Target, the formate hydrogenlyase maturation protein HycH from Gammaproteobacteria (possibly one domain of it): MSETVTFFILNQKFVDDKDAKPETQQLVYYGLAIGHHLGVIDCFKPAMSCPLTRYLEWLALIPSDLARRKLEGIPKYGEIVIDSSHVVLLAKGLAEMADDVEQEFLHWRDQLMTMLEMMQNEPAIQLIVRRLND

Starting binder, a minibinder of 66 residues: SARRNLIRFLGRIFEKNSGYSSDEFMRLLADEKATVEQVKAFLAKYPISDQMKQSLVDMFTEFFLN

Predicted starting complex, target first:
Amino acid sequence: MSETVTFFILNQKFVDDKDAKPETQQLVYYGLAIGHHLGVIDCFKPAMSCPLTRYLEWLALIPSDLARRKLEGIPKYGEIVIDSSHVVLLAKGLAEMADDVEQEFLHWRDQLMTMLEMMQNEPAIQLIVRRLND
Amino acid sequence: SARRNLIRFLGRIFEKNSGYSSDEFMRLLADEKATVEQVKAFLAKYPISDQMKQSLVDMFTEFFLN
Repeated sequence: MSETVTFFILNQKFVDDKDAKPETQQLVYYGLAIGHHLGVIDCFKPAMSCPLTRYLEWLALIPSDLARRKLEGIPKYGEIVIDSSHVVLLAKGLAEMADDVEQEFLHWRDQLMTMLEMMQNEPAIQLIVRRLND
Repeated sequence: SARRNLIRFLGRIFEKNSGYSSDEFMRLLADEKATVEQVKAFLAKYPISDQMKQSLVDMFTEFFLN
């Protein structure tokens, strides 16, 4: 009951910035390499958070097999990375979701579409998506 | 609908990159007979980087022509 699927926005510039302080670079690498409940991930503001059981219900409403399989990586592996190379696939698949579903599910669709727009506008932005315990 | 959602998606990218209202752009995209050349000609009128113009054309092609 306590697991969530949480989307974090990471700007890749922090990883590659030669002028970034060493502790900042370590925090970014640590957050990327290590899963939930580590203090480093808690330093990033989540962009979107879904209870795991509700996330699974939401996935079932996505008609596109390709988009759904990408997002199923979270319940299967605990983590995925979404980058600008996935924007077309995911935007197309999310756009196909029916409009007559729960408002919360439409809101999650729209939030993810907004994050995809951000990634298209700035390709250095990635989404780190993890299954976490509350 | 899927088409309407994708038109809005492209419209928001246009507004962010041009600083102009996307109304005319979205009307162009809503025309099912719209062509790549019409989209290119439309985008050429706006202060959008060449890289972003090409990205918008590529997305138009993938969303509506493929």

The binding labels here rest on how interfaces score in predicted structures, so poses and outcomes alike are computed, not measured.

## Round 1: Phe9 to Ile, Phe63 to Tyr

Carrying Phe9 to Ile and Phe63 to Tyr, the binder is predicted to be greatly impaired in binding relative to the incumbent, our word for the best design so far (here, the starting design). The incumbent stays. Phe9, in the binder's helix 1, packs against the target's Val87, Ala91, Met113, Leu116 and Glu117. Phe63, in helix 4, packs against the target's Val88 and Lys92. The variant has no reliable predicted pose, so its new contacts cannot be read. Ile is smaller than Phe and not aromatic, which may leave the Phe9 site underfilled, but the two mutations are not separated.

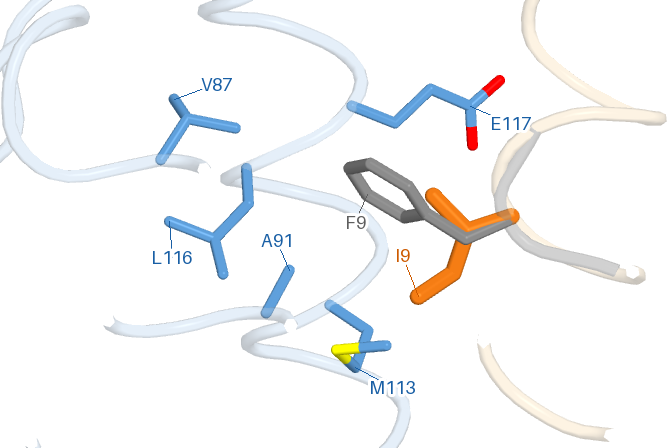
Phe9 to Ile, with the variant laid onto the earlier design's pose: old side chain gray, new one orange, and target residues Val87, Ala91, Met113, Leu116 and Glu117 blue. These views use one predicted model apiece and draw its polar contacts as dashes; some don't hold up in repeat predictions, and the text doesn't count them.

## Round 2: Glu62 to Ile, Phe63 to Asp

It is through Glu62 to Ile and Phe63 to Asp that the binder is modified, and its predicted affinity for the target falls steeply. The incumbent is kept. These neighbors sit in helix 4. Glu62 packs against the target's Val88, and its backbone hydrogen-bonds to the target's Lys92; Phe63 packs against the same two residues. What replaces these contacts is unclear, since the model does not settle on an interface. A plausible reason is that Asp puts a small, charged group where a large aromatic one had been packing.

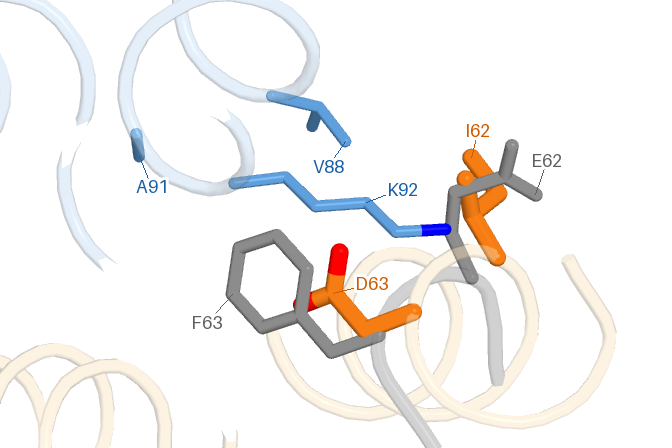
Glu62 to Ile and Phe63 to Asp, drawn with target residues Val88, Ala91 and Lys92.

## Round 3: Leu6 to Phe, Arg12 to Gln

Of the two, the incumbent and the variant with Leu6 to Phe and Arg12 to Gln, the better binder of the target is, by prediction, the incumbent, and by a wide margin. It remains the design to beat. Both positions are in helix 1. Leu6 packs on the target's Ala91 and Ala95, while Arg12 packs on the target's Glu117 and forms a salt bridge with it. The variant's placement is too uncertain to show new contacts. Gln is uncharged and cannot keep the salt bridge, which may contribute; the bulkier Phe6 may too.

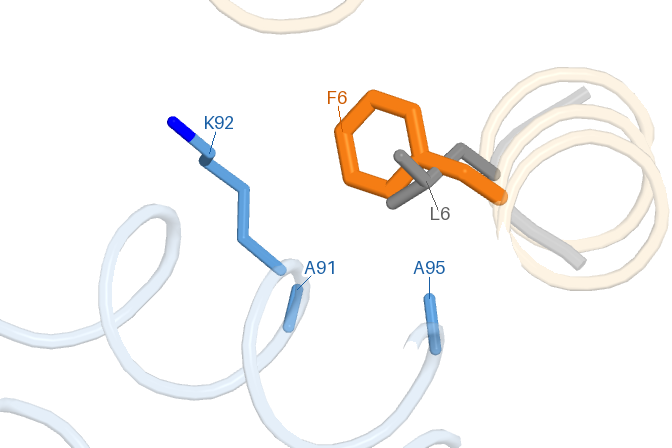
Leu6 to Phe, drawn with target residues Ala91, Lys92 and Ala95.

## Round 4: Ala2 to Lys, Phe63 to Leu

Ala2 to Lys and Phe63 to Leu may render the binder, relative to the incumbent, far less potent at binding the target, according to the model. Neither mutation is carried forward. Ala2, near the start of helix 1, packs on the target's Ala95 and Glu96; Phe63 packs on Val88 and Lys92. No trustworthy interface is predicted for the variant. Leu is still greasy but smaller than Phe and not aromatic, so greasiness alone may not satisfy position 63. Lys2 could equally be responsible.

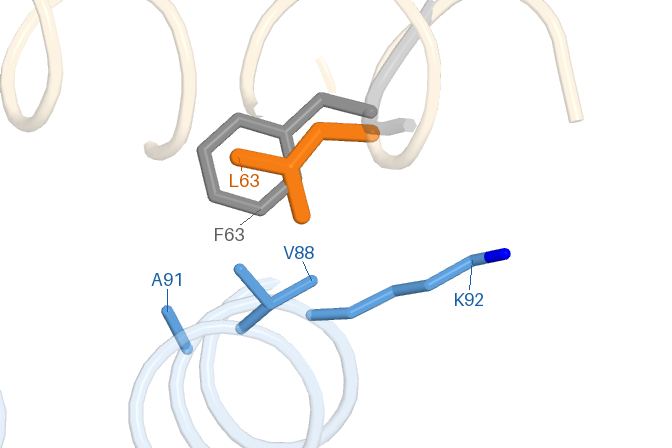
Phe63 to Leu, drawn with target residues Val88, Ala91 and Lys92.

## Round 5: Met59 to Tyr

The binder with Met59 to Tyr should, on prediction, bind the target far less avidly than the incumbent, which therefore stays. Met59 lies in helix 4 and packs on the target's Gln120. This mutation is made alone, so the predicted loss belongs to it. With the new pose unresolved, the contacts do not say why; Tyr's rigid aromatic ring may simply fit poorly where a flexible Met sat.

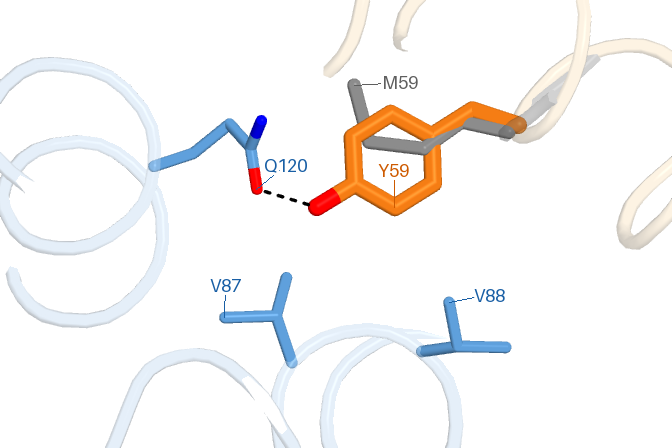
Met59 to Tyr, drawn with target residues Val87, Val88 and Gln120.

## Round 6: Arg12 to Lys, Glu62 to Pro

Carrying Arg12 to Lys and Glu62 to Pro, the binder is predicted to be badly impaired in binding relative to the incumbent, which holds its place. Arg12 starts with its salt bridge to the target's Glu117, and Glu62 with its packing on Val88 and backbone hydrogen bond to Lys92. No dependable pose shows what survives. Lys keeps the positive charge, so lost charge does not explain this result. Pro tends to disrupt helices and may be the greater problem, though the pair leaves that open.

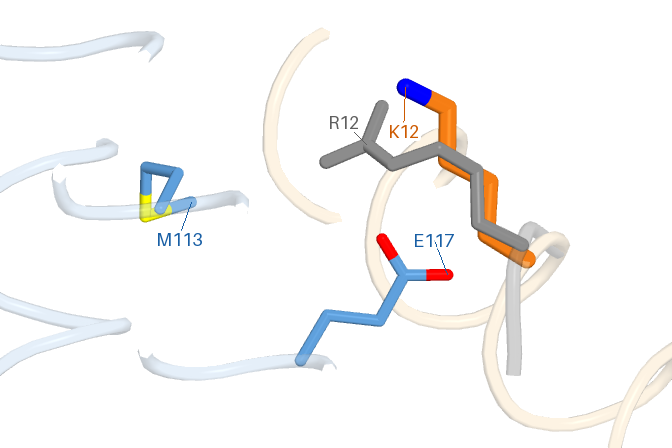
Arg12 to Lys, drawn with target residues Met113 and Glu117.

## Round 7: Asn5 to Arg, Tyr20 to Glu

It is through Asn5 to Arg and Tyr20 to Glu that the binder is modified, and its predicted affinity for the target rises greatly. The variant becomes the incumbent. In helix 1, Asn5 packs on the target's Ala95 and hydrogen-bonds to its backbone. Arg5 keeps both contacts and adds a hydrogen bond to the backbone of Met97, packing on Arg109 and a salt bridge with Asp99. The new opposite-charge pairing probably helps, despite the nearby like charge of Arg109 and the loss of the hydrogen bond from Ser1's backbone to Asp99. Position 20, in a loop, has no steady target contact before or after, so any contribution from Glu20 is unexplained.

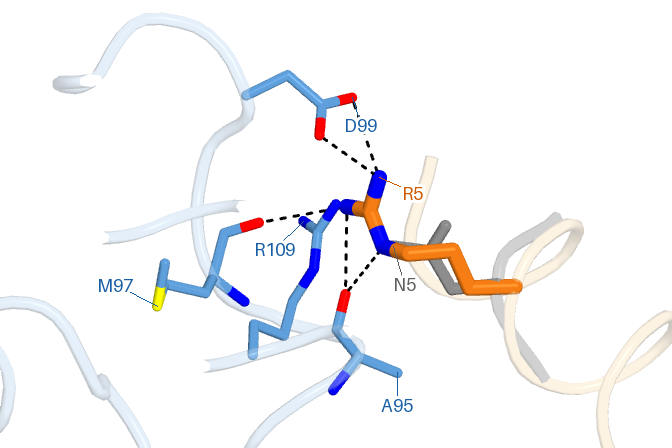
Asn5 to Arg, drawn with target residues Ala95, Met97, Asp99 and Arg109.

## Round 8: Asn17 to Gln

Of the two, the incumbent and the Asn17 to Gln variant, the better binder of the target is, by prediction, neither. The incumbent is retained. Asn17, in helix 1, hydrogen-bonds to the target's Asn121, and Gln17 does the same. The two side chains carry the same polar amide, Gln's being slightly longer, which fits the near tie.

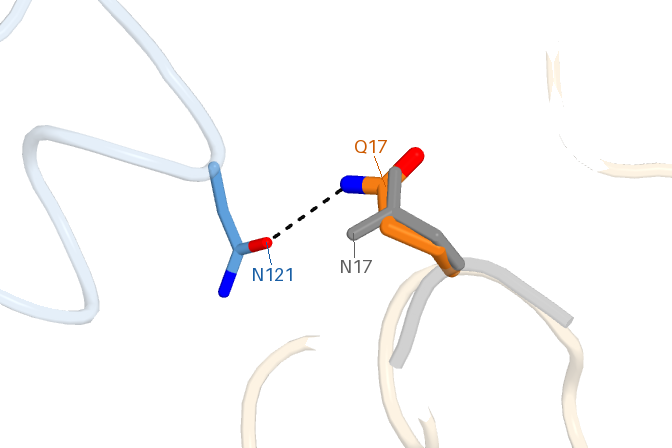
Asn17 to Gln, drawn with target residue Asn121.

## Round 9: Leu6 to Met, Phe9 to Leu

Leu6 to Met and Phe9 to Leu may render the binder, relative to the incumbent, much less potent at binding the target, the model suggests. Both are dropped. Leu6 now packs on the target's Ala95 alone, while Phe9 still reaches Val87, Ala91, Met113, Leu116 and Glu117. The variant's own contacts cannot be read with confidence. Leu, like the Ile tried earlier, is smaller than Phe and lacks its ring, so position 9 may need that aromatic bulk. Met6 remains a possible contributor.

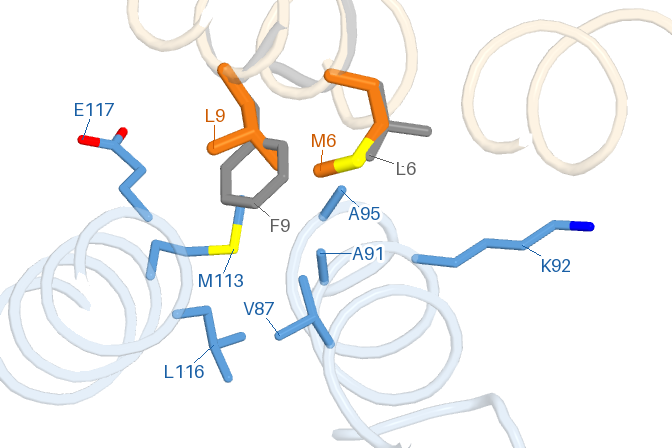
Leu6 to Met and Phe9 to Leu, with the variant laid onto the earlier design's pose, drawn with target residues Val87, Ala91, Lys92, Ala95, Met113, Leu116 and Glu117.

## Round 10: Met52 to Arg

The binder with Met52 to Arg should, on prediction, bind the target more avidly than the incumbent, and it takes over that role. Met52, in helix 4, makes only glancing contact with the target's Gln120 and Asn121. Arg52 hydrogen-bonds to the backbone of Asn121, and the binder's Ser55 gains a hydrogen bond to Gln120. A likely reason is that a long, polar side chain suits this polar edge better than a greasy one.

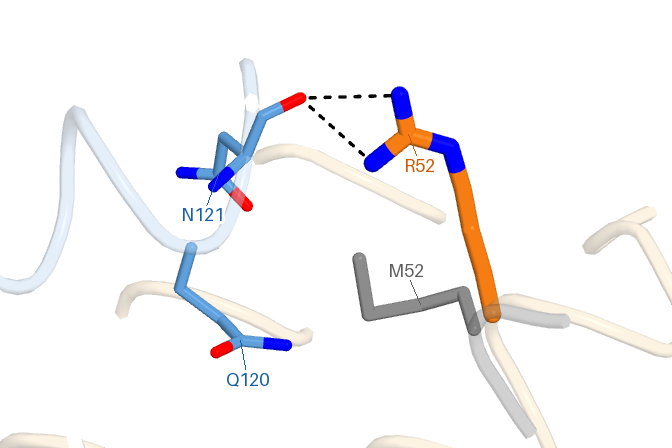
Met52 to Arg, drawn with target residues Gln120 and Asn121.

## Round 11: Arg52 to Gln

Carrying Arg52 to Gln, the binder is predicted to be impaired in binding relative to the incumbent, so Arg52 stays. Its hydrogen bond to the backbone of the target's Asn121 disappears, and Gln52 finds no steady contact in its place. Gln is polar too, but shorter and uncharged; polarity alone seems insufficient here.

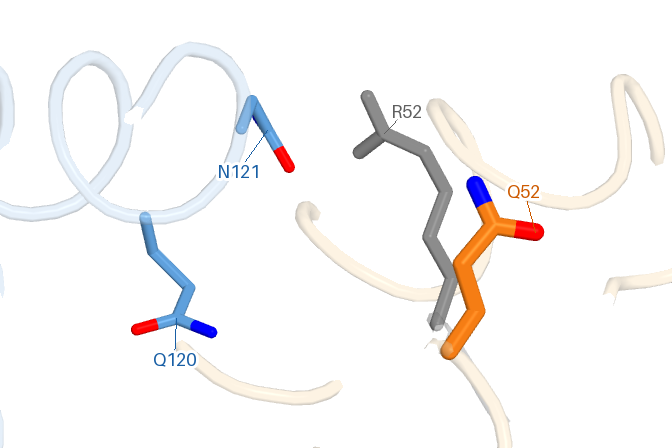
Arg52 to Gln, drawn with target residues Gln120 and Asn121.

## Round 12: Arg5 to Phe, Lys16 to Arg

It is through Arg5 to Phe and Lys16 to Arg that the binder is modified, and its predicted affinity for the target falls. The incumbent is unchanged. Phe5 still packs on the target's Ala95 and Arg109 and adds Met113, but loses the hydrogen bonds to the backbones of Ala95 and Met97 and the salt bridge with Asp99. Also in helix 1, Lys16 trades its packing on Asn121 for a salt bridge between Arg16 and Glu117, and Leu6 gains contact with Ala91. Perhaps the added greasy contact does not repay the polar ones lost at position 5, though the two mutations are tested only together.

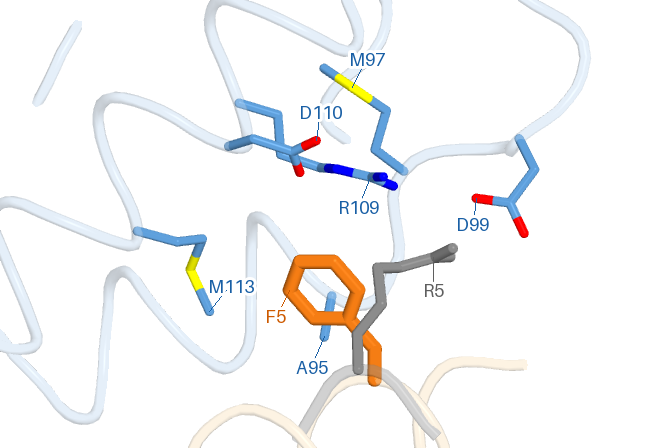
Arg5 to Phe, drawn with target residues Ala95, Met97, Asp99, Arg109, Asp110 and Met113.

## Round 13: Ile13 to Lys, Glu62 to Ser

Of the two, the incumbent and the variant with Ile13 to Lys and Glu62 to Ser, the better binder of the target is, by prediction, the incumbent, by a large gap. It goes forward. In helix 1, Lys13 still packs on the target's Gln120, as Ile13 does. In helix 4, Ser62 keeps the backbone hydrogen bond to Lys92 but loses the packing on Val88, which Met59 now touches instead. The hydrogen bonds from Arg52 to Asn121 and from Ser55 to Gln120 also vanish. The smaller Ser may explain the lost packing, but not which mutation drives the wider damage.

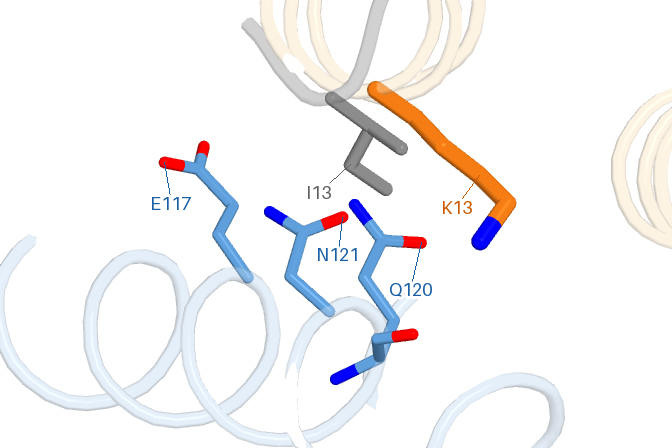
Ile13 to Lys, drawn with target residues Glu117, Gln120 and Asn121.

## Round 14: Asn17 to Gln, Leu56 to Phe

Asn17 to Gln and Leu56 to Phe may render the binder, relative to the incumbent, more potent at binding the target, as modelled. Both mutations are carried forward. Asn17 has only a marginal contact with the target's Asn121 in this incumbent, whereas Gln17 hydrogen-bonds to it. Position 56, in helix 4, has no steady target contact either way. Elsewhere, Ile13 gains packing on Glu117, and Glu62 gains a salt bridge with Lys92. Gln's extra length may help it reach Asn121, but the same mutation alone made little difference in an earlier background, so the credit stays shared.

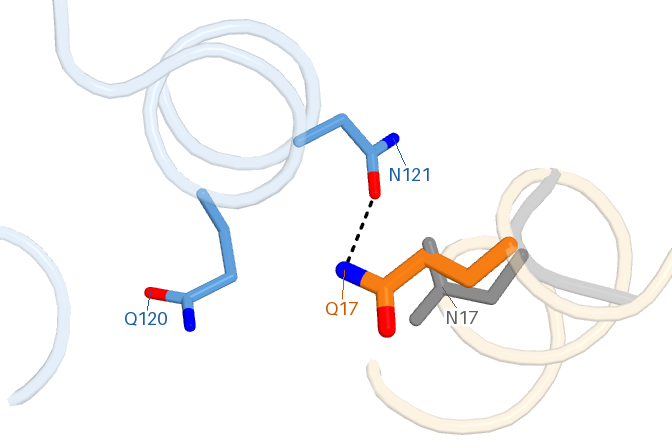
Asn17 to Gln, drawn with target residues Gln120 and Asn121.

## Round 15: Arg5 to Asp

The binder with Arg5 to Asp should, on prediction, bind the target less avidly than the incumbent, which keeps Arg5. Asp5 reverses the charge: it forms a salt bridge with the target's Arg109 but now sits near the like-charged Asp99. The hydrogen bonds to the backbones of Ala95 and Met97 are gone, as is the packing on Ala95 and Arg109. The shorter side chain probably gives up more than its new salt bridge returns.

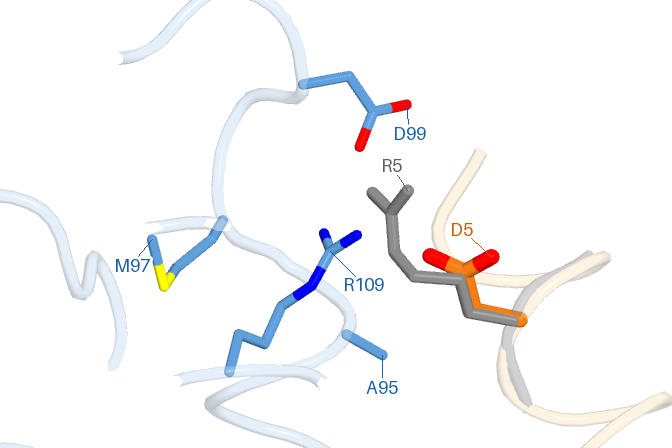
Arg5 to Asp, drawn with target residues Ala95, Met97, Asp99 and Arg109.

## Round 16: Arg52 to Met

Carrying Arg52 to Met, the binder is predicted to be impaired in binding relative to the incumbent, so the mutation is not kept. This restores the starting residue. Met52 only grazes the target's Gln120, and the hydrogen bonds from Arg52 to Asn121 and from Ser55 to Gln120 are lost. Met cannot supply the polar contact, a likely reason for the drop.

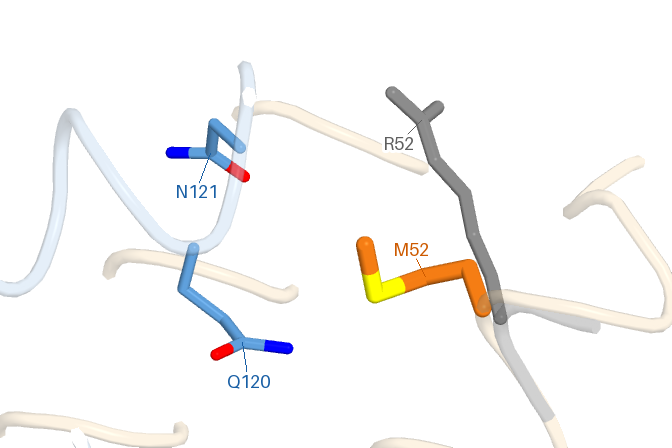
Arg52 to Met, drawn with target residues Gln120 and Asn121.

## What this target wants from a binder

The overall best is the round 14 design, predicted to bind far better than the start. It carries Asn5 to Arg, Asn17 to Gln, Tyr20 to Glu, Met52 to Arg and Leu56 to Phe: SARRRLIRFLGRIFEKQSGESSDEFMRLLADEKATVEQVKAFLAKYPISDQRKQSFVDMFTEFFLN

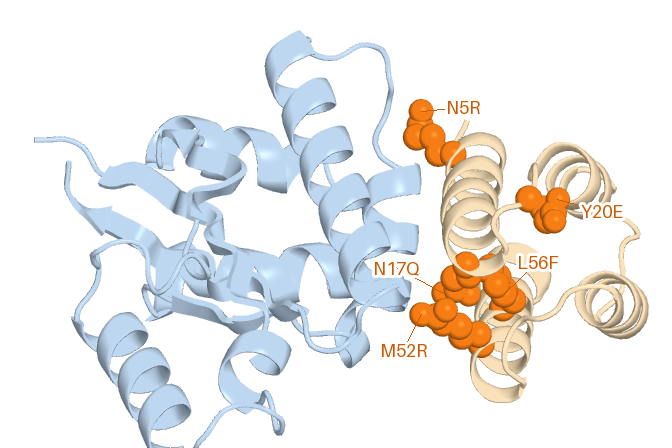
The whole final complex, with the target pale blue, the binder pale orange, and the side chains that differ from the start shown as orange spheres.

The predictions favor a greasy core with polar contacts around it. At position 9, keep Phe against the target's Val87, Ala91, Met113 and Leu116; Ile and Leu both appear in much weaker variants, though always with a partner mutation. Phe also looks best at 63, beside Val88 and Lys92, with the same caveat for Tyr, Asp and Leu. Keep Met at 59, where Tyr alone is costly.

Around that core, position 5 favors a long, positively charged side chain that reaches Asp99 and the backbones of Ala95 and Met97. Asp does worse alone, and Phe does worse alongside another change. Position 52 favors Arg, which bonds to the backbone of Asn121; Gln and Met each do worse alone. At 17, Asn and Gln both suit Asn121, with no clear preference when tested alone.

Leave Leu6, Arg12 and Glu62 in place unless single mutations show otherwise: every change there coincides with a large predicted loss, but always in company. The same caution covers Ala2 and Ile13, each changed only once. The benefits of Glu20 and Phe56 remain unproven, since neither touches the target steadily or is tested alone.